The binder covers a patch of helices, loops and a short stretch of strand, where exposed aromatic rings and prolines lie among charged side chains. This surface belongs to a BLUF domain-containing protein from Acinetobacter shaoyimingii, and the binder is a nanobody with three binding loops, CDR1 to CDR3.

Target sequence: MLYQFCYCSTASTKPPEIFDDLRSILTEAYHFNHYHEISGVLYYADGYFFQCVEGEKQHLDQLVEKLKKDQRHKDLKFYGFKIIAERNFAAWKMKYVARHSEIKTYLSDLGFDSFNLNDLDDDAIDILLDILIKADDQPLKSPD

Starting nanobody: EVQLVESGGGLVQAGGSLRLSCVASGIDIEDLYMAWYRQPPGNERDWVATIGAGATWYADSVKGRFTVSRDNAKNTLYLQMNSLEPEDTATYYCWDFPTDIWGQGTLVTVSS

The predicted pose of the binder on its target:
Amino acid sequence: MLYQFCYCSTASTKPPEIFDDLRSILTEAYHFNHYHEISGVLYYADGYFFQCVEGEKQHLDQLVEKLKKDQRHKDLKFYGFKIIAERNFAAWKMKYVARHSEIKTYLSDLGFDSFNLNDLDDDAIDILLDILIKADDQPLKSPD
Amino acid sequence: EVQLVESGGGLVQAGGSLRLSCVASGIDIEDLYMAWYRQPPGNERDWVATIGAGATWYADSVKGRFTVSRDNAKNTLYLQMNSLEPEDTATYYCWDFPTDIWGQGTLVTVSS
Repeated sequence: MLYQFCYCSTASTKPPEIFDDLRSILTEAYHFNHYHEISGVLYYADGYFFQCVEGEKQHLDQLVEKLKKDQRHKDLKFYGFKIIAERNFAAWKMKYVARHSEIKTYLSDLGFDSFNLNDLDDDAIDILLDILIKADDQPLKSPD
Repeated sequence: EVQLVESGGGLVQAGGSLRLSCVASGIDIEDLYMAWYRQPPGNERDWVATIGAGATWYADSVKGRFTVSRDNAKNTLYLQMNSLEPEDTATYYCWDFPTDIWGQGTLVTVSS
């Protein structure tokens, strides 16, 4: 049975340090997700994270425990698990969405002036997820 | 192929101003995280400034003197440098996340 969960959080670091964190998060997520047949998307904007992941419940439970211990973010808000019929991010181990303008416009239309997603309700999160599903990815270049 | 090409460097007297440009090709820089770094002669590369989704960040040594900006229509990142000091002498590089590619740099020399 295929499950999905989303969460948002606050990054623990700022530029320039945040980019080392992002690189390490994406590298670790690729490895973990590959091994556990997880797929997902990561979004970072101006101090805030959003992530959605898909897979088997037991592997997603492991990931939740890892996320709770990860010092690279704080103020975690989990939107709970839901059952899904098919993967939204099947082509990726972890899709990275680098573009901000559509999400910025969406948040502005809701009356928000930052990328802090903590106050979004479930319907707003579903729309955010649809934007991320349709967005182009930006491949992460590995050093060496 | 993604390329970043810096320009606008040169010799300038202390107290002067200079605007650096970084023209990107092979990638649309709109809404990407982009940064300026500099490497003083014989030293390591230091972070200068970052532009993000709606915010900018600056190293303490340049805060109030330098401004990072971009022109999406020209696919170009800028660094406006005012009140230049001899300590600002360096090769300046632009950089983006996540491509993690550097240009060849543009040399800024600030004479006393």

All structures and binding outcomes here are computational estimates, not measurements. Numbering runs sequentially along each chain rather than following an antibody scheme. Edits are always to the binder, and each mutant is compared with the reference, the best design so far.

## Mutant 1: A53P/T99Y

Q: What do a proline in CDR2 and a tyrosine in CDR3 do?

A: A53P/T99Y improves predicted binding and becomes the reference. T99 only grazes the target, whereas Y99 hydrogen-bonds to target Q138 and rests on P139. P53 keeps alanine's packing against target H100 and F115 but loses a backbone hydrogen bond to D46. The added CDR3 contacts may explain the gain, though neither edit is tested alone.

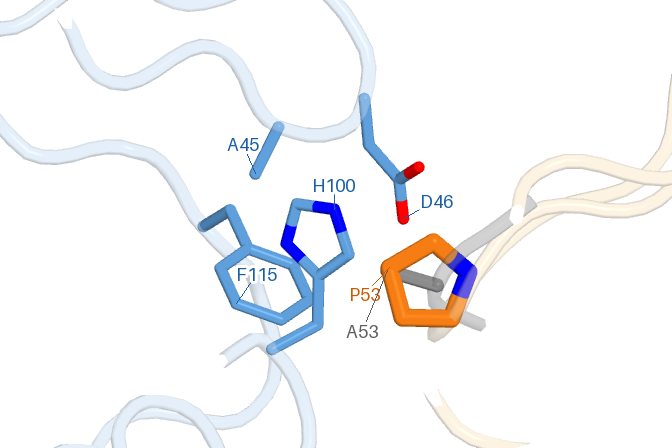
A53P, with the old side chain gray, the new one orange, and target A45, D46, H100 and F115 blue. Throughout, dashed lines are the polar contacts of just the one model drawn; the description keeps to bonds found in a majority of the models.

## Mutant 2: G52Q/Y99L

Q: What if a CDR2 glycine becomes glutamine and the new tyrosine becomes leucine?

A: G52Q/Y99L scores far below the reference, with no reliable bound structure. In the reference, G52 brushes target D46, and Y99 meets target Q138 and P139. Leucine cannot make tyrosine's side-chain hydrogen bond, and glutamine may crowd the loop, but the cause is unresolved.

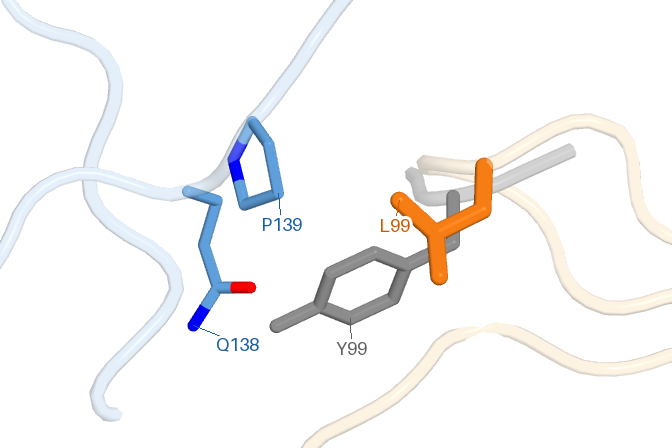
Y99L laid onto the reference pose, beside target Q138 and P139.

## Mutant 3: D31Q/F97Y

Q: How do glutamine in CDR1 and an extra hydroxyl in CDR3 fare?

A: D31Q/F97Y is predicted to weaken binding greatly, and the model cannot place it with confidence. Both edits alter well-connected residues: D31 hydrogen-bonds to target H100 and S101, while F97 nestles among target F19, L22, R23, Y96 and L140. Disturbing either site, or both, could be responsible.

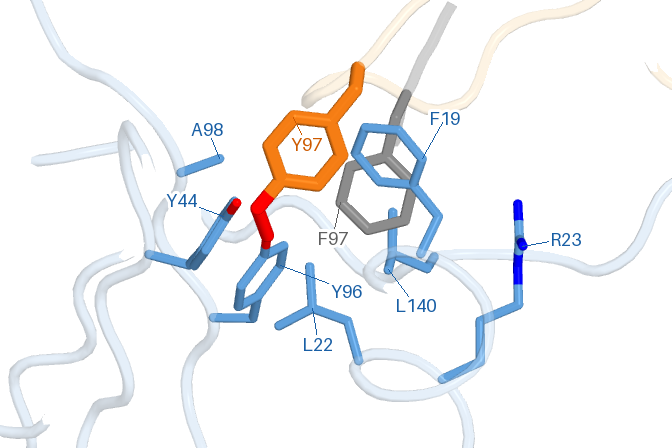
F97Y among target F19, L22, R23, Y96 and L140.

## Mutant 4: Y33D/W57Y

Q: What happens when a CDR1 tyrosine becomes aspartate and a CDR2 tryptophan becomes tyrosine?

A: Y33D/W57Y scores above the reference, and both edits carry forward. Y33 lies against target F19, Y44 and H100 and hydrogen-bonds to D46. The smaller D33 still touches target F19 and now hydrogen-bonds to H100, plausibly a good partner for a carboxylate. Y57 preserves tryptophan's contact with target P15 while letting go of D46. Either edit could supply the benefit.

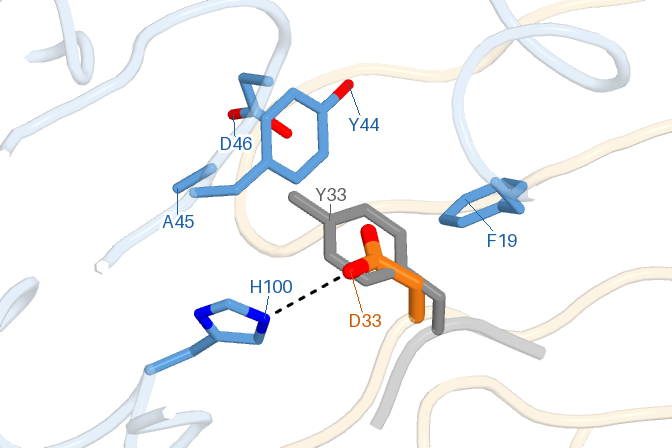
Y33D with target F19, Y44, D46 and H100.

## Mutant 5: A55I/P98L

Q: What comes of larger aliphatic side chains in CDR2 and CDR3?

A: A55I/P98L is a much poorer predicted binder, lacking a dependable pose. In the reference, A55 sits against target D46 and bonds to it through the backbone, while P98 touches target Y96, A98 and L140. Isoleucine may crowd the first site, or losing proline's rigidity may loosen CDR3.

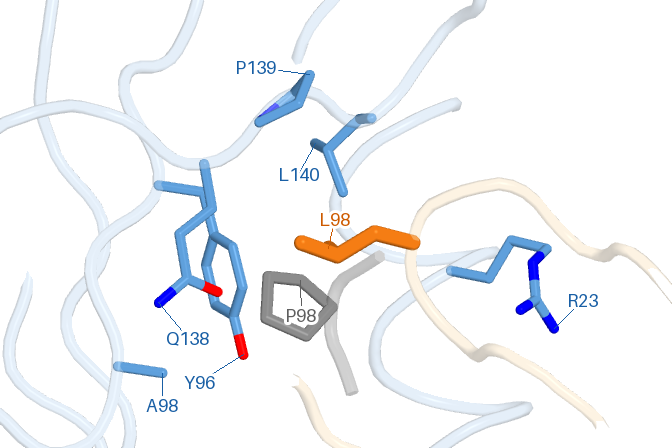
P98L near target Y96, A98, Q138 and L140.

## Mutant 6: L32H/A55I

Q: How does the same isoleucine behave alongside a histidine in CDR1?

A: With L32H/A55I, predicted binding is sharply reduced, and no convincing complex emerges. L32 makes only glancing contact with target H100, so it has little direct contact to lose. Two large drops now share A55I, which suggests a poor fit beside target D46, although each includes another edit.

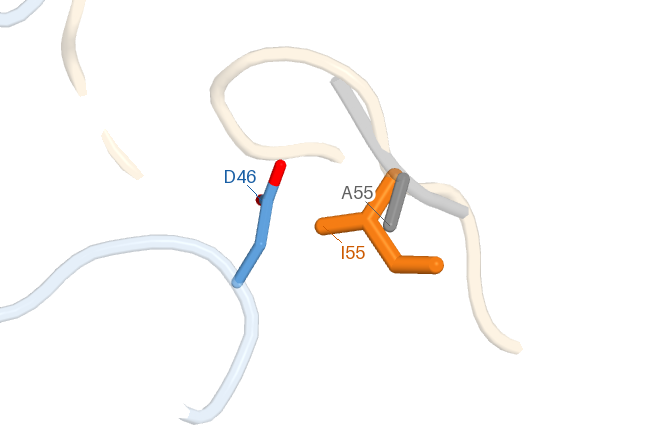
A55I laid onto the reference pose, next to target D46.

## Mutant 7: P53A/A55V

Q: What if CDR2 regains alanine at 53 and takes valine at 55?

A: P53A/A55V leaves predicted binding essentially unchanged, so the reference stays. A53 restores the backbone hydrogen bond to target D46 that proline, lacking an amide hydrogen, cannot donate. V55 keeps alanine's contacts, so a branched side chain can fit here. CDR3 meanwhile loses contacts with target L140 and Q138, perhaps offsetting the recovered bond.

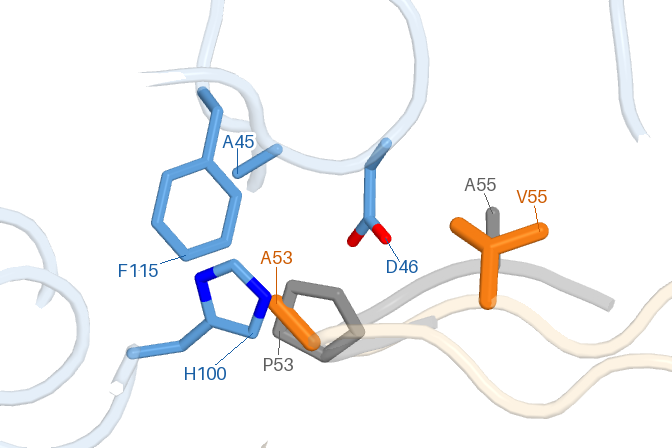
P53A/A55V with target A45, D46, H100 and F115.

## Mutant 8: P53A/G54T

Q: And if that alanine comes with threonine at 54?

A: P53A/G54T is predicted to strengthen binding and becomes the reference. G54 offers target D46 only a backbone hydrogen bond. T54 keeps it, adds one through its hydroxyl, and leans on target K104. Residue 53 switches its backbone bond from target K104 to D46. A fuller grip on that aspartate is a likely reason for the pair's gain.

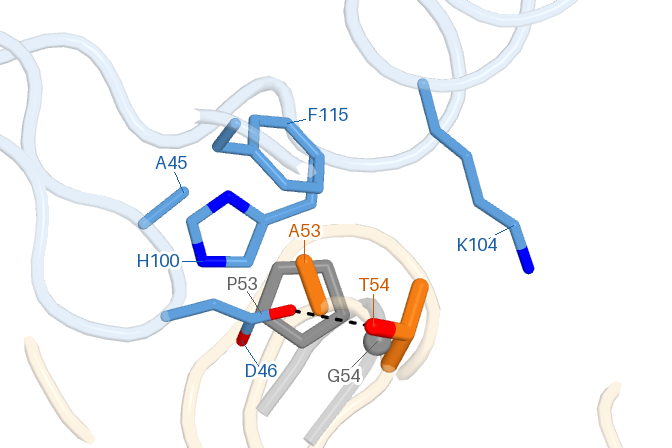
P53A/G54T beside target D46, H100, K104 and F115.

## Mutant 9: D31H/T50L

Q: What is the effect of histidine in CDR1 and leucine in CDR2?

A: D31H/T50L scores about level with the reference and is not kept. H31 gives up aspartate's hydrogen bond to the target S101 side chain, but retains the one to its backbone and adds a backbone bond with target H100. L50 covers target P15 and F19, as threonine does. The exchange appears roughly even.

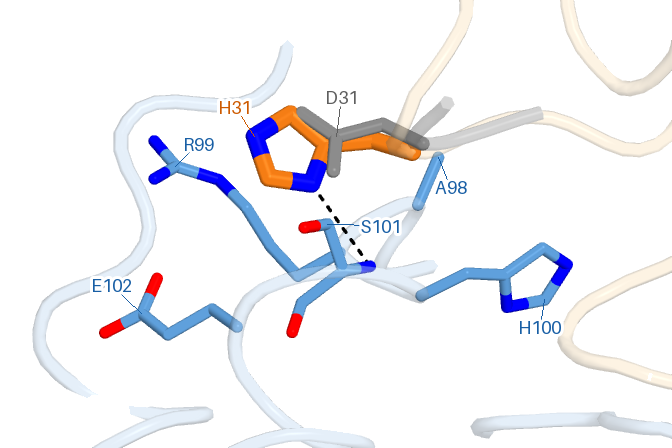
D31H alongside target R99, H100 and S101.

## Mutant 10: A53L/A55S

Q: How does CDR2 respond when its alanines become leucine and serine?

A: A53L/A55S is less likely to bind, by the model. L53 extends alanine's packing to target A45 and K104, but S55 loses the backbone hydrogen bond to target D46 and scarcely reaches it. The extra packing may not repay that loss, and either edit could have shifted the loop.

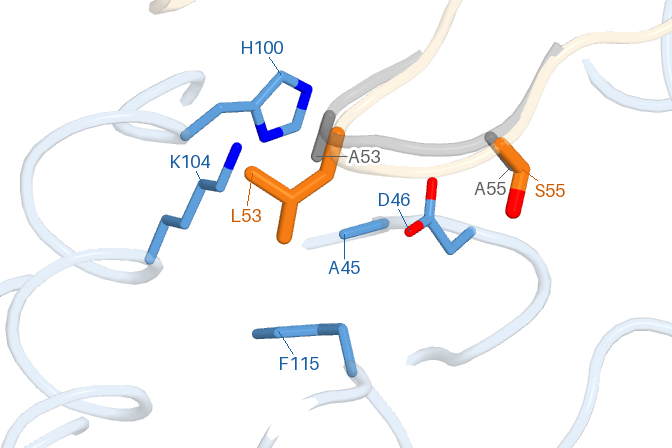
A53L/A55S with target A45, D46, H100, K104 and F115.

## Mutant 11: E30S/F97Y

Q: What does tyrosine at 97 do when paired with serine in CDR1?

A: Predicted binding holds steady with E30S/F97Y, and the reference stands. Y97 occupies phenylalanine's place among target F19, L22, R23 and Y96. S30 loses glutamate's contact with target S101, while nearby binder residues gain hydrogen bonds. This points toward D31Q in mutant 3, although the reference has since changed and position 31 does accept histidine.

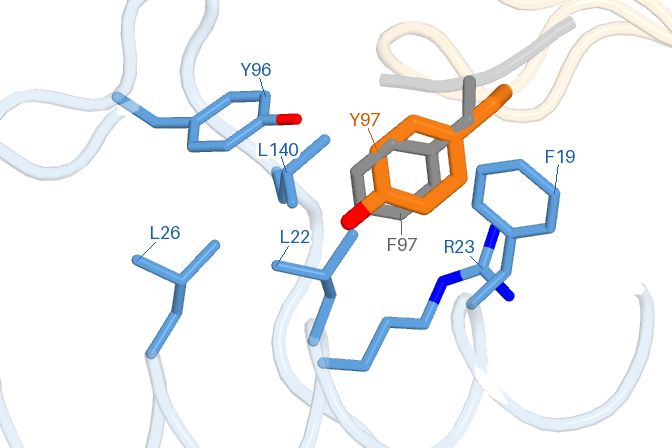
F97Y surrounded by target F19, L22, R23 and Y96.

## Mutant 12: T54I/A55E

Q: What follows from putting isoleucine and glutamate side by side in CDR2?

A: T54I/A55E makes little difference to predicted binding and is set aside. I54 trades threonine's side-chain hydrogen bond to target D46 for packing on F115. E55 and binder D33 both lie close to the like charge of target D46, yet the backbone bonds from 54 and 55 survive. Those bonds and the added packing may cushion the repulsion.

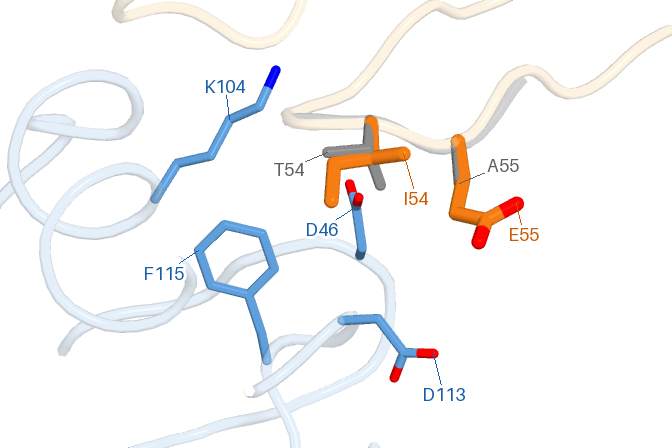
T54I/A55E near target D46, K104, D113 and F115.

## Mutant 13: L32F/Y99G

Q: What if CDR1 gains an aromatic ring while CDR3 gives one up?

A: L32F/Y99G is about as likely to bind as the reference, by the model, and does not replace it. F32 settles against target A98 and Q138, where leucine has hardly any contact. G99 loses tyrosine's packing on target P139, and binder P98 leaves target L140. The gains may balance the losses.

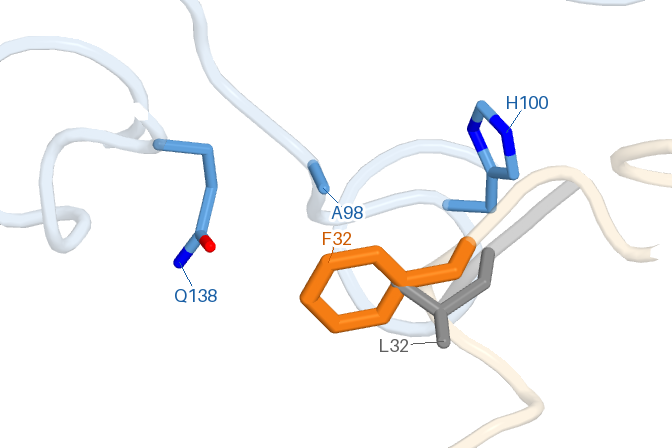
L32F with target A98, H100 and Q138.

## Mutant 14: D33Y/P98R

Q: How does restoring the CDR1 tyrosine combine with arginine in CDR3?

A: D33Y/P98R scores below the reference. Y33 keeps aspartate's partners, target F19 and H100, and adds Y44. R98 forms a salt bridge with target D137 but abandons proline's packing on target Y96, A98 and L140. That packing may be worth more than the charge pair, though losing D33 could also matter.

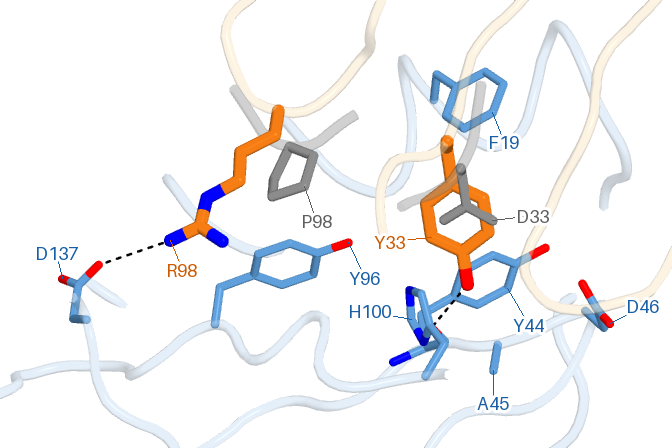
D33Y/P98R with target F19, Y44, Y96, H100 and D137.

## Mutant 15: Y57L/D100Y

Q: What happens with leucine for the CDR2 tyrosine and tyrosine for a CDR3 aspartate?

A: Y57L/D100Y reduces predicted binding and is not kept. L57 only skims target P15, on which tyrosine rests. Y100 replaces the salt bridge to target R23 with packing and a hydrogen bond to the backbone of target F19. CDR1 contacts also shift. Losing the ring against proline, the charge pair, or both may explain the drop.

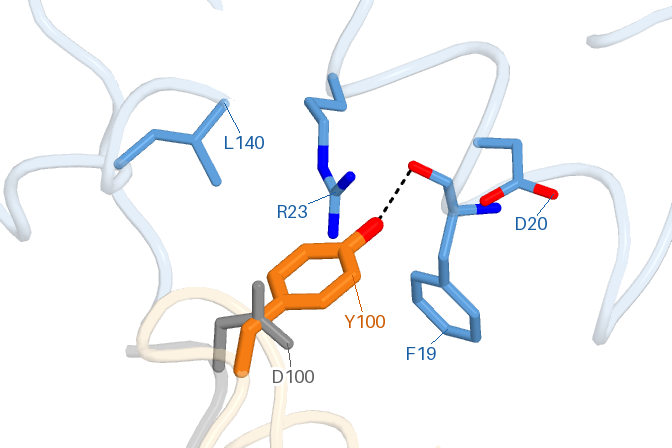
D100Y beside target F19, D20, R23 and L140.

## What this target wants

The best design is mutant 8, a far better predicted binder than the start, with a confidently modelled interface. It carries Y33D/G54T/W57Y/T99Y, and position 53 is back to alanine.

Final nanobody: EVQLVESGGGLVQAGGSLRLSCVASGIDIEDLDMAWYRQPPGNERDWVATIGATATYYADSVKGRFTVSRDNAKNTLYLQMNSLEPEDTATYYCWDFPYDIWGQGTLVTVSS

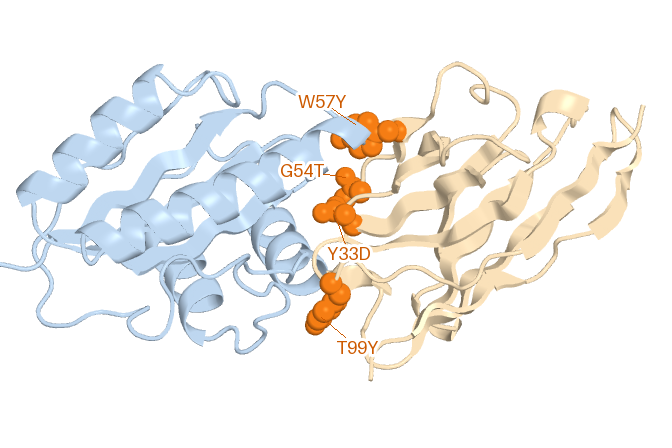
The final complex, with the target pale blue, the binder pale orange, and side chains that differ from the start as orange spheres.

The predictions favor aromatic cover for the target's nonpolar surface: binder W47 and Y57 on target P15, W95 on target F19, and phenylalanine or tyrosine at binder 97 among target F19, L22, R23 and Y96. Binder P98 and Y99 extend this packing, although Y99 is dispensable when L32F accompanies its removal.

For the polar surface, they favor a CDR2 whose backbone at 53 to 55 hydrogen-bonds to target D46, with threonine at 54 adding a side-chain bond. Binder aspartates at 31, 33 and 100 pair with target S101, H100 and R23 respectively, and histidine also serves at 31.

Because the edits come in pairs, the warnings are tentative. The predictions argue against replacing binder P98, placing isoleucine at 55 (valine and glutamate are tolerated), or putting glutamine at 31 or 52. They also disfavor new contacts that come at the expense of the backbone bonds to target D46, the ring on P15 or the salt bridge to R23.